# Reading a nanobody interface on the DUF7878 domain, one mutation at a time

The surface that this binder covers is mostly greasy, with a charged rim. Two helical stretches and the strand near the end of the chain supply nonpolar side chains, and a loop rich in acidic residues runs along one edge. The target is the DUF7878 domain-containing protein from Pseudovibrio, possibly one domain of a longer protein. "DUF" marks a domain of unknown function.

The binder is a nanobody, a single antibody domain that makes contact largely through three loops, CDR1 to CDR3. The structures and the binding changes described here are all computed by a model that scores predicted interfaces; none is measured.

Target sequence: MTTLRFEFERETSNDRNADLSALITAEGHLTIFFENKIVFNEANVLLGEFAIYAEAWLRKADKDGLLPFRYSSMDYEEEVILQTIPKDGMLALRSPWFNAEHNRDVQILPEEFFVALKKFVNAYLAEVPELKRLCPVLSSDL

Starting nanobody: QVQLQESGGGLVQAGGSLRLSCAASGNTHAIDSVGWYRQAPGKEREFVAAILRDDILLYADSVKGRFTISRDNAKNTVYLQMNSLKPEDTAVYYCASRLWRYWGQGTQVTVSS

Folding the sequences together gives this model.
């Protein structure tokens, strides 16, 4: 059914709901599955930041056609942690943190990437609805 | 080690404008992600705006449409252009960088009616 799937687990936080800056830097574990095999499995990912990048891309991709996705975390020296590159009608998903067995990229259909990323954002916002206040794009009716 | 210094605060009448600057030193990556925050007397510090890597811009609802955040990499500086100022914008404004671990000392903005 799903070629690509994002799963996450948030870290426990003592932060109160009044500190909106903590929403951007909220950490957790991110796992990406391709064809039911793990290709990305990282703790200490800034999940709030990633969700903001994901939502920003989803809005542009829905209105302006497909664009390459690019996630550059403030927490790492690497310029890009996760990206897509259009290639022969497909998207090549790349990360410097992919397992060597997957040869640096994963090939997916553009609509499969869009759906998988949208499912991630919806699931994250269900757990952290306050994030909508921080980013007007996230608060829009879709 | 990153050092941040805010400037550009002052006294202005309602409806006026100010431009705040957050100048960074000590690291060329210090302004890759910068947030602006403000704190009025007796209140909790609140988020105002942020610029992330890849120029993703974030604004609090209370300032959206009135404030604009921008970055000048050549000067290692982030700006907050504040237009249509209201008395409710009166606060000390702080910039913060790199997972909000580095903070400036703040600049006072006072908006009179």
């Amino acid at each position: 059914m799903t070629t690509l799937r994002f799963e996450f687990e948030r870290e426990t936080s003592n932060d109160r709901n009044a500190d909106l800056s903590a929403l951007i830097t909220a950490e957790g574990h991110l796992t990406i599955f391709f064809e039911n095999k793990i290709v990305f499995n990282e703790a200490n990912v800034l999940l709030g930041e990633f969700a903001i990048y994901a939502e920003a891309w989803l809005r542009k991709a829905d209105k302006d056609g497909l664009l390459p996705f690019r996630y550059s975390s403030m927490d790492y020296e690497e310029e890009v942690i996760l990206q897509t590159i259009p290639k022969d009608g497909m998207l090549a998903l790349r990360s410097p943190w992919f397992n060597a067995e997957h040869n640096r990229d994963v090939q997916i259909l553009p609509e499969e990437f869009f759906v998988a990323l949208k499912k991630f954002v919806n699931a994250y916002l269900a757990e952290v609805p306050e994030l909508k206040r921080l980013c007007p794009v996230l608060s829009s009716d879709l | 080690q990153v050092q941040l210094q805010e400037s550009g605060g002052g006294l202005v009448q309602a409806g006026g404008s100010l431009r705040l600057s957050c100048a960074a030193s000590g690291n060329t990556h210090a302004i890759d992600s910068v947030g602006w925050y403000r704190q009025a007397p007796g209140k909790e510090r609140e988020f105002v705006a942020a610029i992330l890597r890849d120029d993703i811009l974030l604004y609090a609802d209370s300032v959206k449409g009135r404030f604009t955040i921008s970055r000048d990499n050549a000067k290692n500086t982030v700006y907050l252009q504040m237009n249509s100022l209201k008395p409710e914008d009166t606060a000390v404004y702080y910039c913060a960088s790199r997972l909000w671990r580095y903070w400036g000392q703040g600049t006072q903005v006072t908006v009179s009616s």

Residues are numbered sequentially along each chain, not by an antibody scheme. On the target, the greasy area includes L20, I24, I52, Y53 and the stretch L134 to L138. The loop from S72 to V80 holds D75, E77, E78 and E79. In the starting nanobody, CDR2 covers much of this ground: R53 and D54 meet the loop side, while I56 and L58 lie on nonpolar residues. CDR3 adds L99 and W100, near the target's T25 and M74. This design is the first current lead, and each variant below changes the lead of its moment.

## Y59W

Y59W is expected to improve binding over the current lead. Y59 sits at the end of CDR2 and only grazes the target's R133, L134 and P136. As W59, it pairs backbone to backbone with C135 and rests against V137. Nearby, the backbone of D55 gains a hydrogen bond to S139, and L57 now touches S139 too. A likely reason is tryptophan's larger nonpolar surface, which suits a neighbor like V137. W59 is carried forward in the new lead.

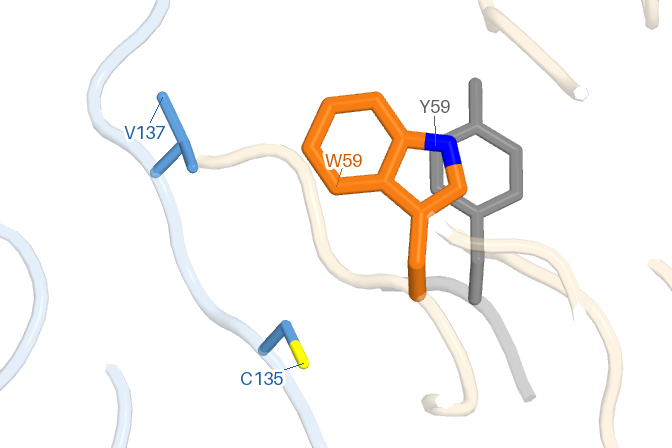
Close-up of Y59W, with the old side chain in gray, the new one in orange and the target's C135 and V137 in blue. In every panel, a dashed line is a polar contact in that particular model; the discussion ignores those that don't recur across predictions.

## L57Y

L57Y appears to have no effect on predicted binding to the target. L57, in CDR2, pairs its backbone with the target's V137 and packs on S139. Y57 keeps both contacts and adds L142, while W100 gains contact with T25. Against that, D55 loses its backbone hydrogen bond to S139. These gains and losses may simply offset each other. The current lead stays, with L57.

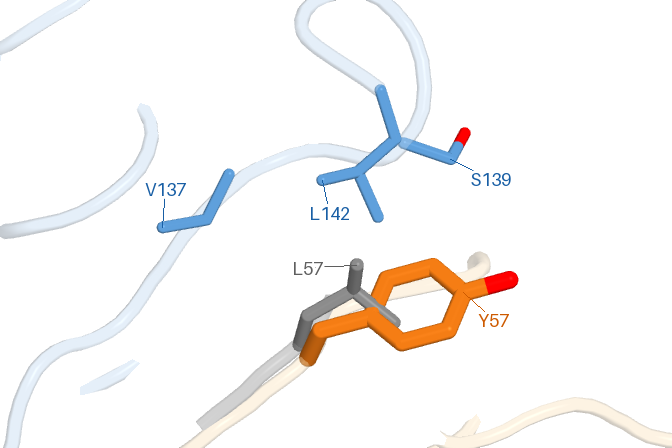
Close-up of L57Y beside the target's V137, S139 and L142.

## L99W

The predicted effect of L99W on binding is detrimental, and by a large margin. L99 is a CDR3 residue whose nonpolar side chain lies against the target's M74. For W99 the model finds no placement it trusts, so there are no new contacts to read. Tryptophan is much bulkier than leucine, and the space beside M74 may not accommodate it. L99 remains in the current lead.

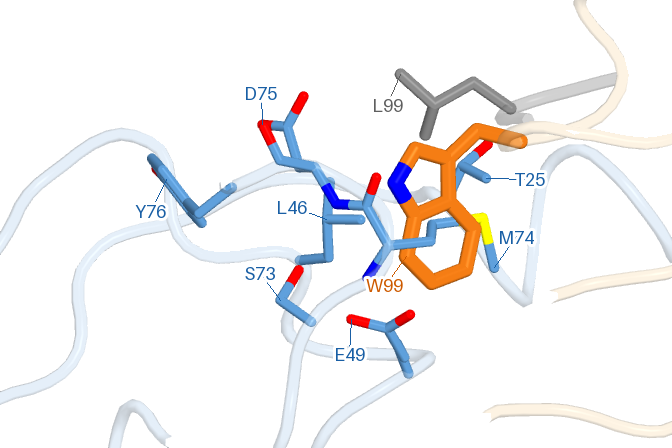
Close-up of L99W, laid onto the earlier design's pose, near the target's M74, D75 and surrounding residues.

## L58F

With L58F, the overall complex seems far more loosely bound in the prediction. L58 sits in CDR2 among four nonpolar target residues, I24, I52, L134 and P136. Phenylalanine is nonpolar as well, yet the model cannot position this variant reliably. Polarity is therefore an unlikely culprit; the larger, flat ring may be too big for the site. The current lead keeps L58.

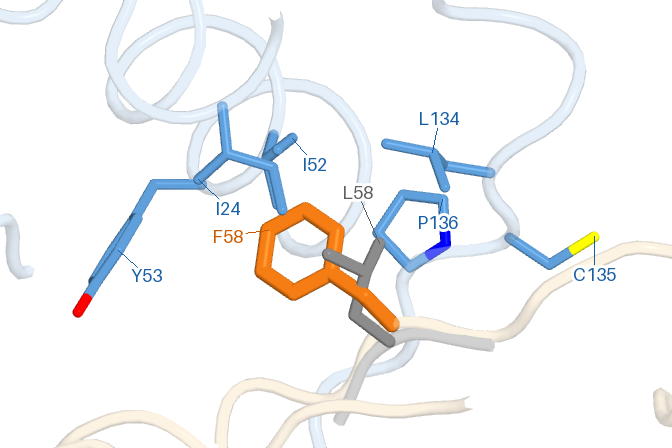
Close-up of L58F, laid onto the earlier design's pose, among the target's I24, I52, Y53, L134, C135 and P136.

## L58Y

If we introduce L58Y, what we will see is much looser predicted binding. The starting point is the same greasy setting, with L58 against the target's I24, I52, L134 and P136. Y58 brings an aromatic ring plus a polar hydroxyl, and again the modelled complex is too uncertain to yield contacts. Size may be the problem here too, with the hydroxyl a further poor match for nonpolar neighbors. The lead is unchanged.

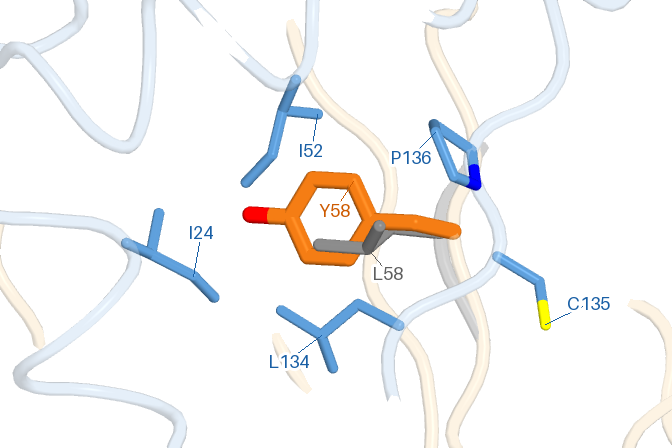
Close-up of L58Y, laid onto the earlier design's pose, among the target's I24, I52, L134, C135 and P136.

## R53E

R53E is expected to weaken binding severely. In CDR2, R53 does several jobs at once: its backbone hydrogen-bonds to the target's Y53, and its side chain packs on S72 and hydrogen-bonds to the backbone of S73 and Y76. E53 reverses the charge, and no dependable pose emerges. The target's loop continues into E77, E78 and E79, so a negative side chain probably meets repulsion where a positive one is welcome. R53 stays in the lead.

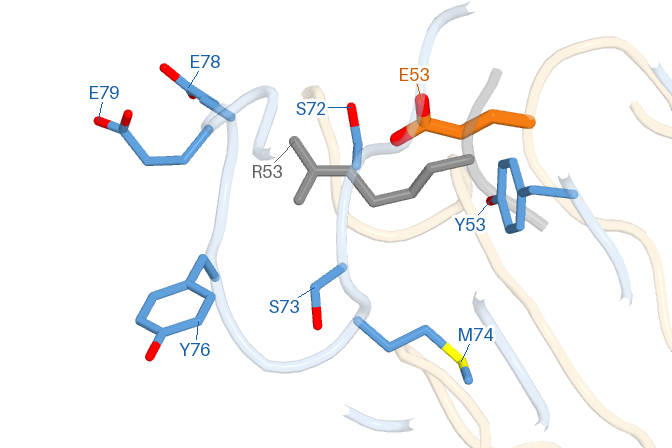
Close-up of R53E at the target's loop, with Y53, S72, S73, M74, Y76, E78 and E79.

## D54H

D54H appears to have no effect on binding, as far as the model can tell. D54, next along CDR2, forms a salt bridge with the target's R70, hydrogen-bonds to S72 and touches Y53. H54 still packs on R70 and still hydrogen-bonds to S72, but the salt bridge and the Y53 contact are gone. The retained contacts may be enough to hold binding level. The current lead keeps D54.

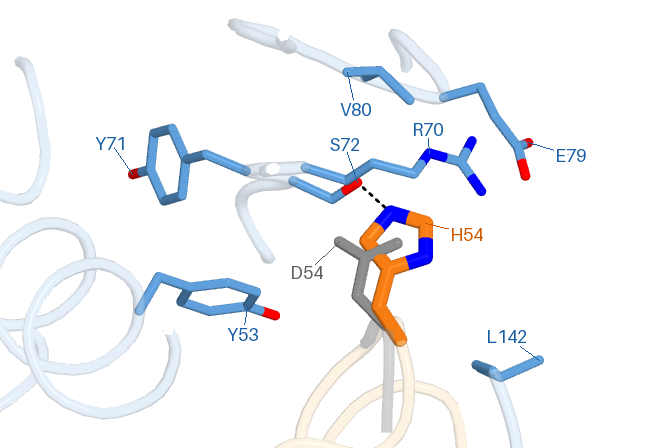
Close-up of D54H near the target's Y53, R70, Y71, S72, E79, V80 and L142.

## D54R

The predicted effect of D54R on binding is neutral. This variant goes further than histidine: R54 places a positive charge close to the target's own positive R70, and the salt bridge and hydrogen bonds of D54 disappear. What remains is packing on Y53, R70 and S72. The longer side chain's packing may make up for the unfavorable charge pairing. D54 stays in the lead.

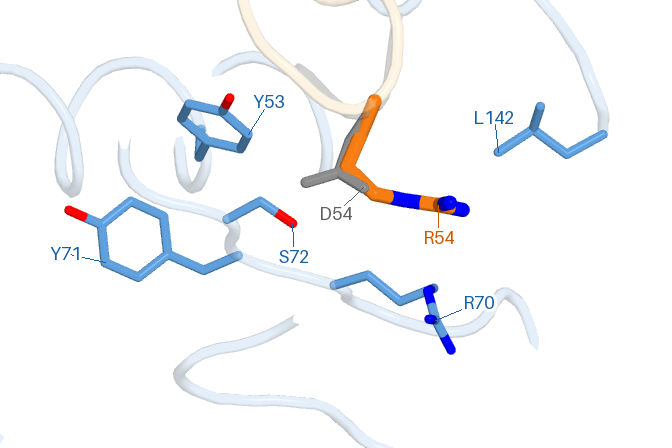
Close-up of D54R near the target's Y53, R70, Y71, S72 and L142.

## I56L

With I56L, the overall complex seems more tightly bound in the prediction. I56 lies in the middle of CDR2, against the target's Y53, A56 and L138. L56 keeps all three and also reaches the target's I52, although neighboring D54 loses its contact with Y53. Leucine and isoleucine are equally greasy and the same size, so the benefit probably comes from the different branching, which lets the side chain meet one more nonpolar partner. The new lead carries L56 along with W59.

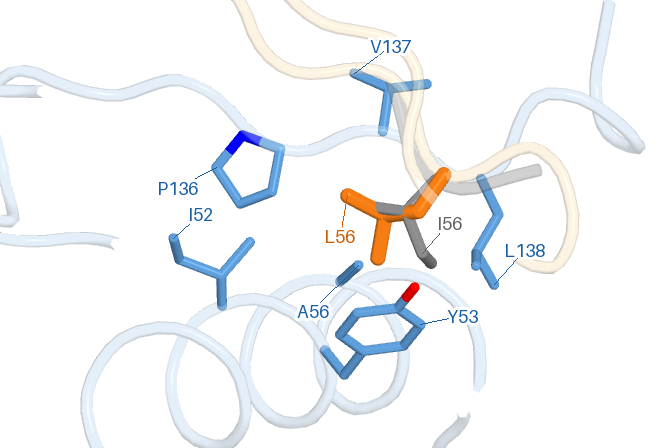
Close-up of I56L among the target's I52, Y53, A56, P136, V137 and L138.

## D54E and L58V

If we introduce D54E and L58V together, what we will see is tighter predicted binding. E54 keeps the salt bridge with the target's R70 and the hydrogen bond to S72, and it packs on Y53 and R70. V58 is smaller than L58 and touches less, keeping I52 and L134 but giving up I24 and P136. Elsewhere, Y37 gains a hydrogen bond to S21, L52 meets M74 and D61 packs on R133. Glutamate's extra length may help it reach Y53, but no variant tests either mutation alone, so the credit cannot be divided. Both join the lead.

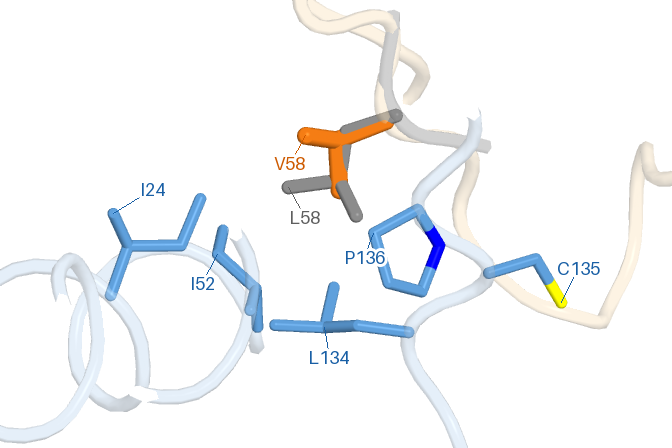
Close-up of L58V, one of the two mutations, among the target's I24, I52, L134, C135 and P136.

## L57V

L57V is expected to weaken binding. V57 preserves the backbone pairing with the target's V137 but no longer packs on S139, perhaps because valine is shorter than leucine. Contacts shift elsewhere too: W100 gains a hydrogen bond to the backbone of S21, while L52 loses M74, V58 loses I52 and W59 loses V137. The current lead keeps L57.

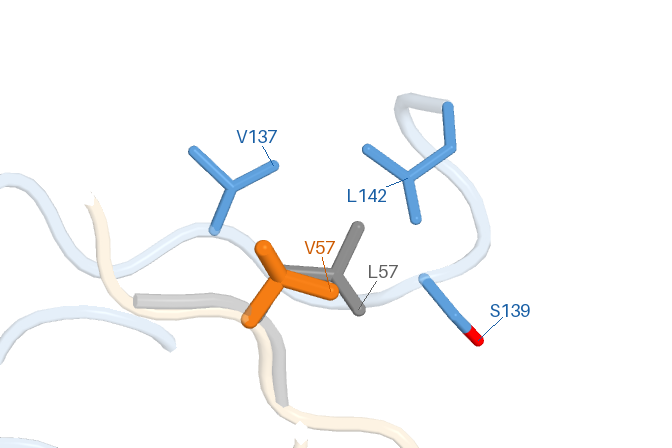
Close-up of L57V beside the target's V137, S139 and L142.

## L56F

L56F appears to impair predicted binding to the target badly. L56 packs on the target's I52, Y53, V137 and L138. F56 loses V137 but picks up A56 and P136, so its own contact list is no poorer. Next to it, E54 stops packing on R70 and comes close to the like-charged E79, while D55 gains a backbone hydrogen bond to S139. The bulkier ring may disturb its surroundings, but these contacts do not fully explain so large a drop. L56 stays.

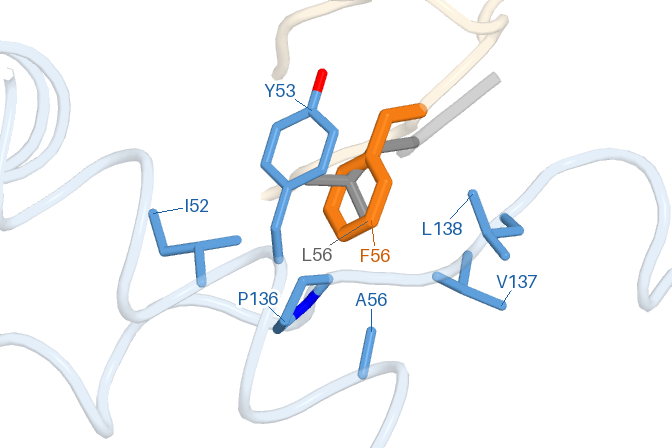
Close-up of L56F among the target's I52, Y53, A56, P136, V137 and L138.

## L52F

The predicted effect of L52F on binding is detrimental. L52 opens CDR2 and rests on the target's Y53 and M74. F52 keeps both and adds I24 and I52, and D55 gains a backbone hydrogen bond to S139. The costs fall on other residues: Y37 loses its hydrogen bond to S21, V58 its contact with I52 and W59 its packing on C135. The larger ring may gain its contacts at its neighbors' expense. The lead retains L52.

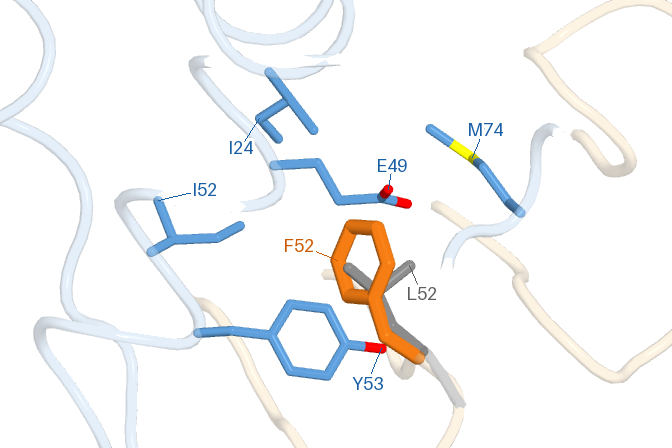
Close-up of L52F among the target's I24, E49, I52, Y53 and M74.

## L56W

With L56W, the overall complex seems much more loosely bound, according to the model. The side chain being replaced is the leucine that touches the target's I52, Y53, V137 and L138. W56 is larger still than phenylalanine, and its predicted position is too unsure to interpret. As with L56F, excess bulk is a plausible reason. The current lead does not change.

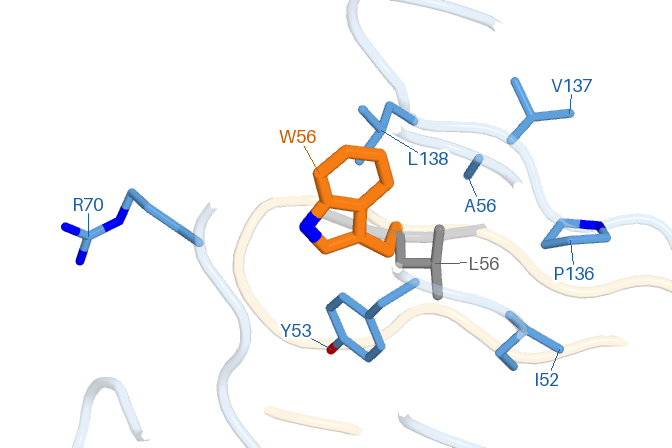
Close-up of L56W, laid onto the earlier design's pose, among the target's I52, Y53, A56, R70, P136, V137 and L138.

## S33L and V58N

If we introduce S33L and V58N together, what we will see is far looser predicted binding. S33, in CDR1, makes only slight contact with the target's M74, whereas V58 packs on I52 and L134. The model offers no trustworthy arrangement for either new side chain. Asparagine's polar amide is a poor match for V58's greasy neighbors, which may contribute, but the pair leaves the blame undivided. Neither mutation is kept.

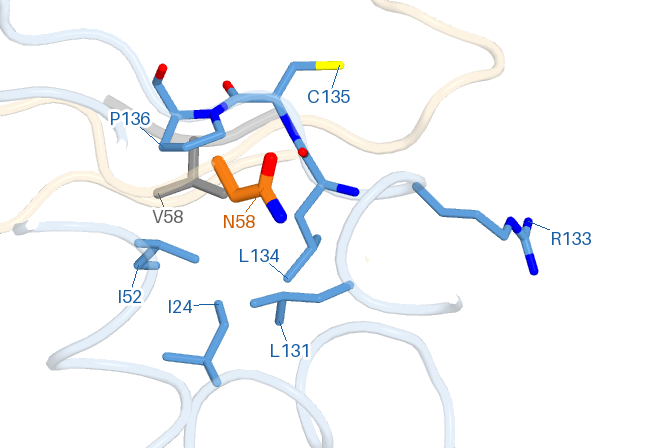
Close-up of V58N, one of the two mutations, laid onto the earlier design's pose among the target's I24, I52, L131, R133, L134, C135 and P136.

## S33D

S33D is expected to weaken binding by a large margin. Here position 33 changes alone, from a small, neutral serine at the margin of the target's M74 to a negatively charged aspartate. The resulting pose is not reliable. A charge beside nonpolar M74 is a plausible liability, though S33's slight contact hardly accounts for the size of the loss. The lead keeps S33.

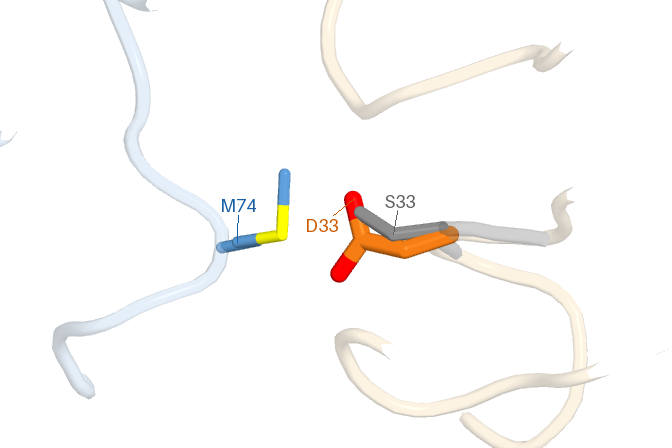
Close-up of S33D, laid onto the earlier design's pose, near the target's M74.

## R98Y

R98Y appears to impair binding to the target severely in the prediction. R98 belongs to CDR3 and has only a marginal contact with M74. Y98 swaps a positive charge for an aromatic ring, and the model cannot say with confidence where it goes. The known contacts do not explain why the loss is so large. R98 remains in the lead.

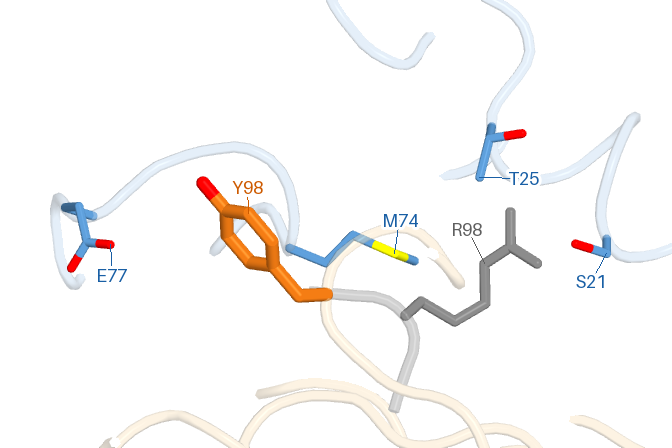
Close-up of R98Y near the target's S21, T25, M74 and E77.

## V58P and L99I

The predicted effect of V58P and L99I together is strongly detrimental. V58 packs on the target's I52 and L134, and L99 on M74 and D75; neither replacement receives a credible placement. Proline's rigid backbone may be hard to fit into CDR2, where neighboring residues pair with the target through their backbones. Still, the two mutations arrive together and their effects cannot be separated. The current lead stands.

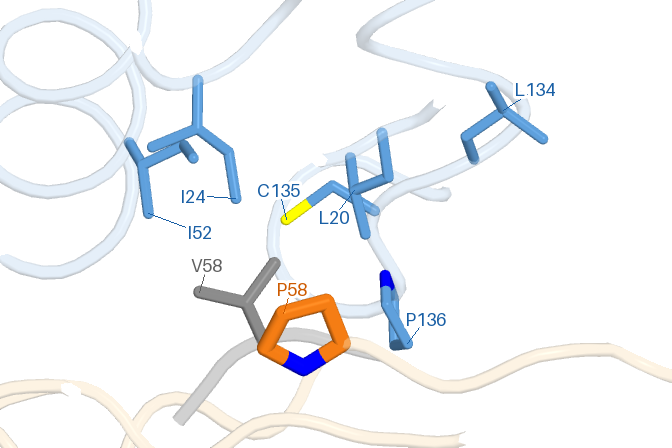
Close-up of V58P, one of the two mutations, among the target's L20, I24, I52, L134, C135 and P136.

## The best design

The overall best is the lead that carries Y59W, I56L, D54E and L58V. Its predicted binding is far better than that of the starting nanobody, and the model is confident in its interface.

Final nanobody: QVQLQESGGGLVQAGGSLRLSCAASGNTHAIDSVGWYRQAPGKEREFVAAILREDLLVWADSVKGRFTISRDNAKNTVYLQMNSLKPEDTAVYYCASRLWRYWGQGTQVTVSS

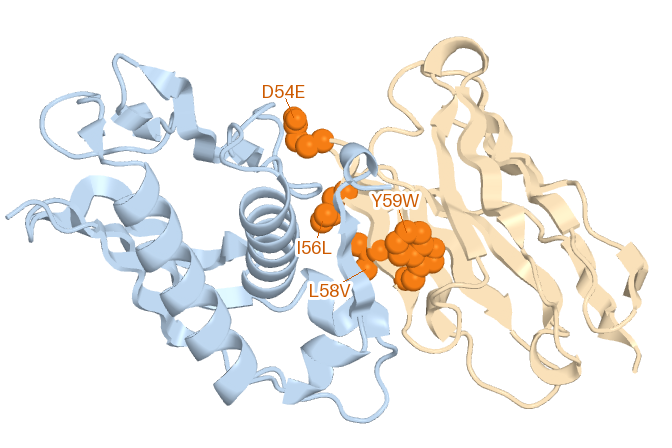
The whole final complex, with the target in pale blue, the binder in pale orange and the side chains that differ from the start as orange spheres.

## What this target wants from a binder

The predictions favor a CDR2 that lies along the target's final strand. In the best design, the backbones of D55, L57, W59 and D61 pair with the target's S139, V137, C135 and R133. D61 also forms a salt bridge with R133.

Between these, binder positions 56 and 58 want compact, nonpolar side chains. At 56, leucine is favored over isoleucine, and phenylalanine and tryptophan are best avoided. At 58, leucine and valine both appear in good designs, while aromatic rings are costly; asparagine and proline look unpromising, but each was tested only alongside another mutation. Position 57 accepts leucine or tyrosine, with valine weaker. Position 59 favors tryptophan over tyrosine, and position 52 leucine over phenylalanine.

Toward the acidic loop, keep a positive R53, since reversing its charge is heavily penalized. Position 54 is more forgiving: aspartate, histidine and arginine come out about even, and glutamate's benefit is not separable from that of L58V.

Near M74, the predictions favor keeping S33, R98 and L99. Aspartate at 33, tyrosine at 98 and tryptophan at 99 each cost a great deal, while leucine at 33 and isoleucine at 99 remain uncertain because neither was tried alone. The broader lesson is that a larger side chain can touch more of the target and still weaken predicted binding, so judge a mutation by what it does to its neighbors as well as by its own contacts.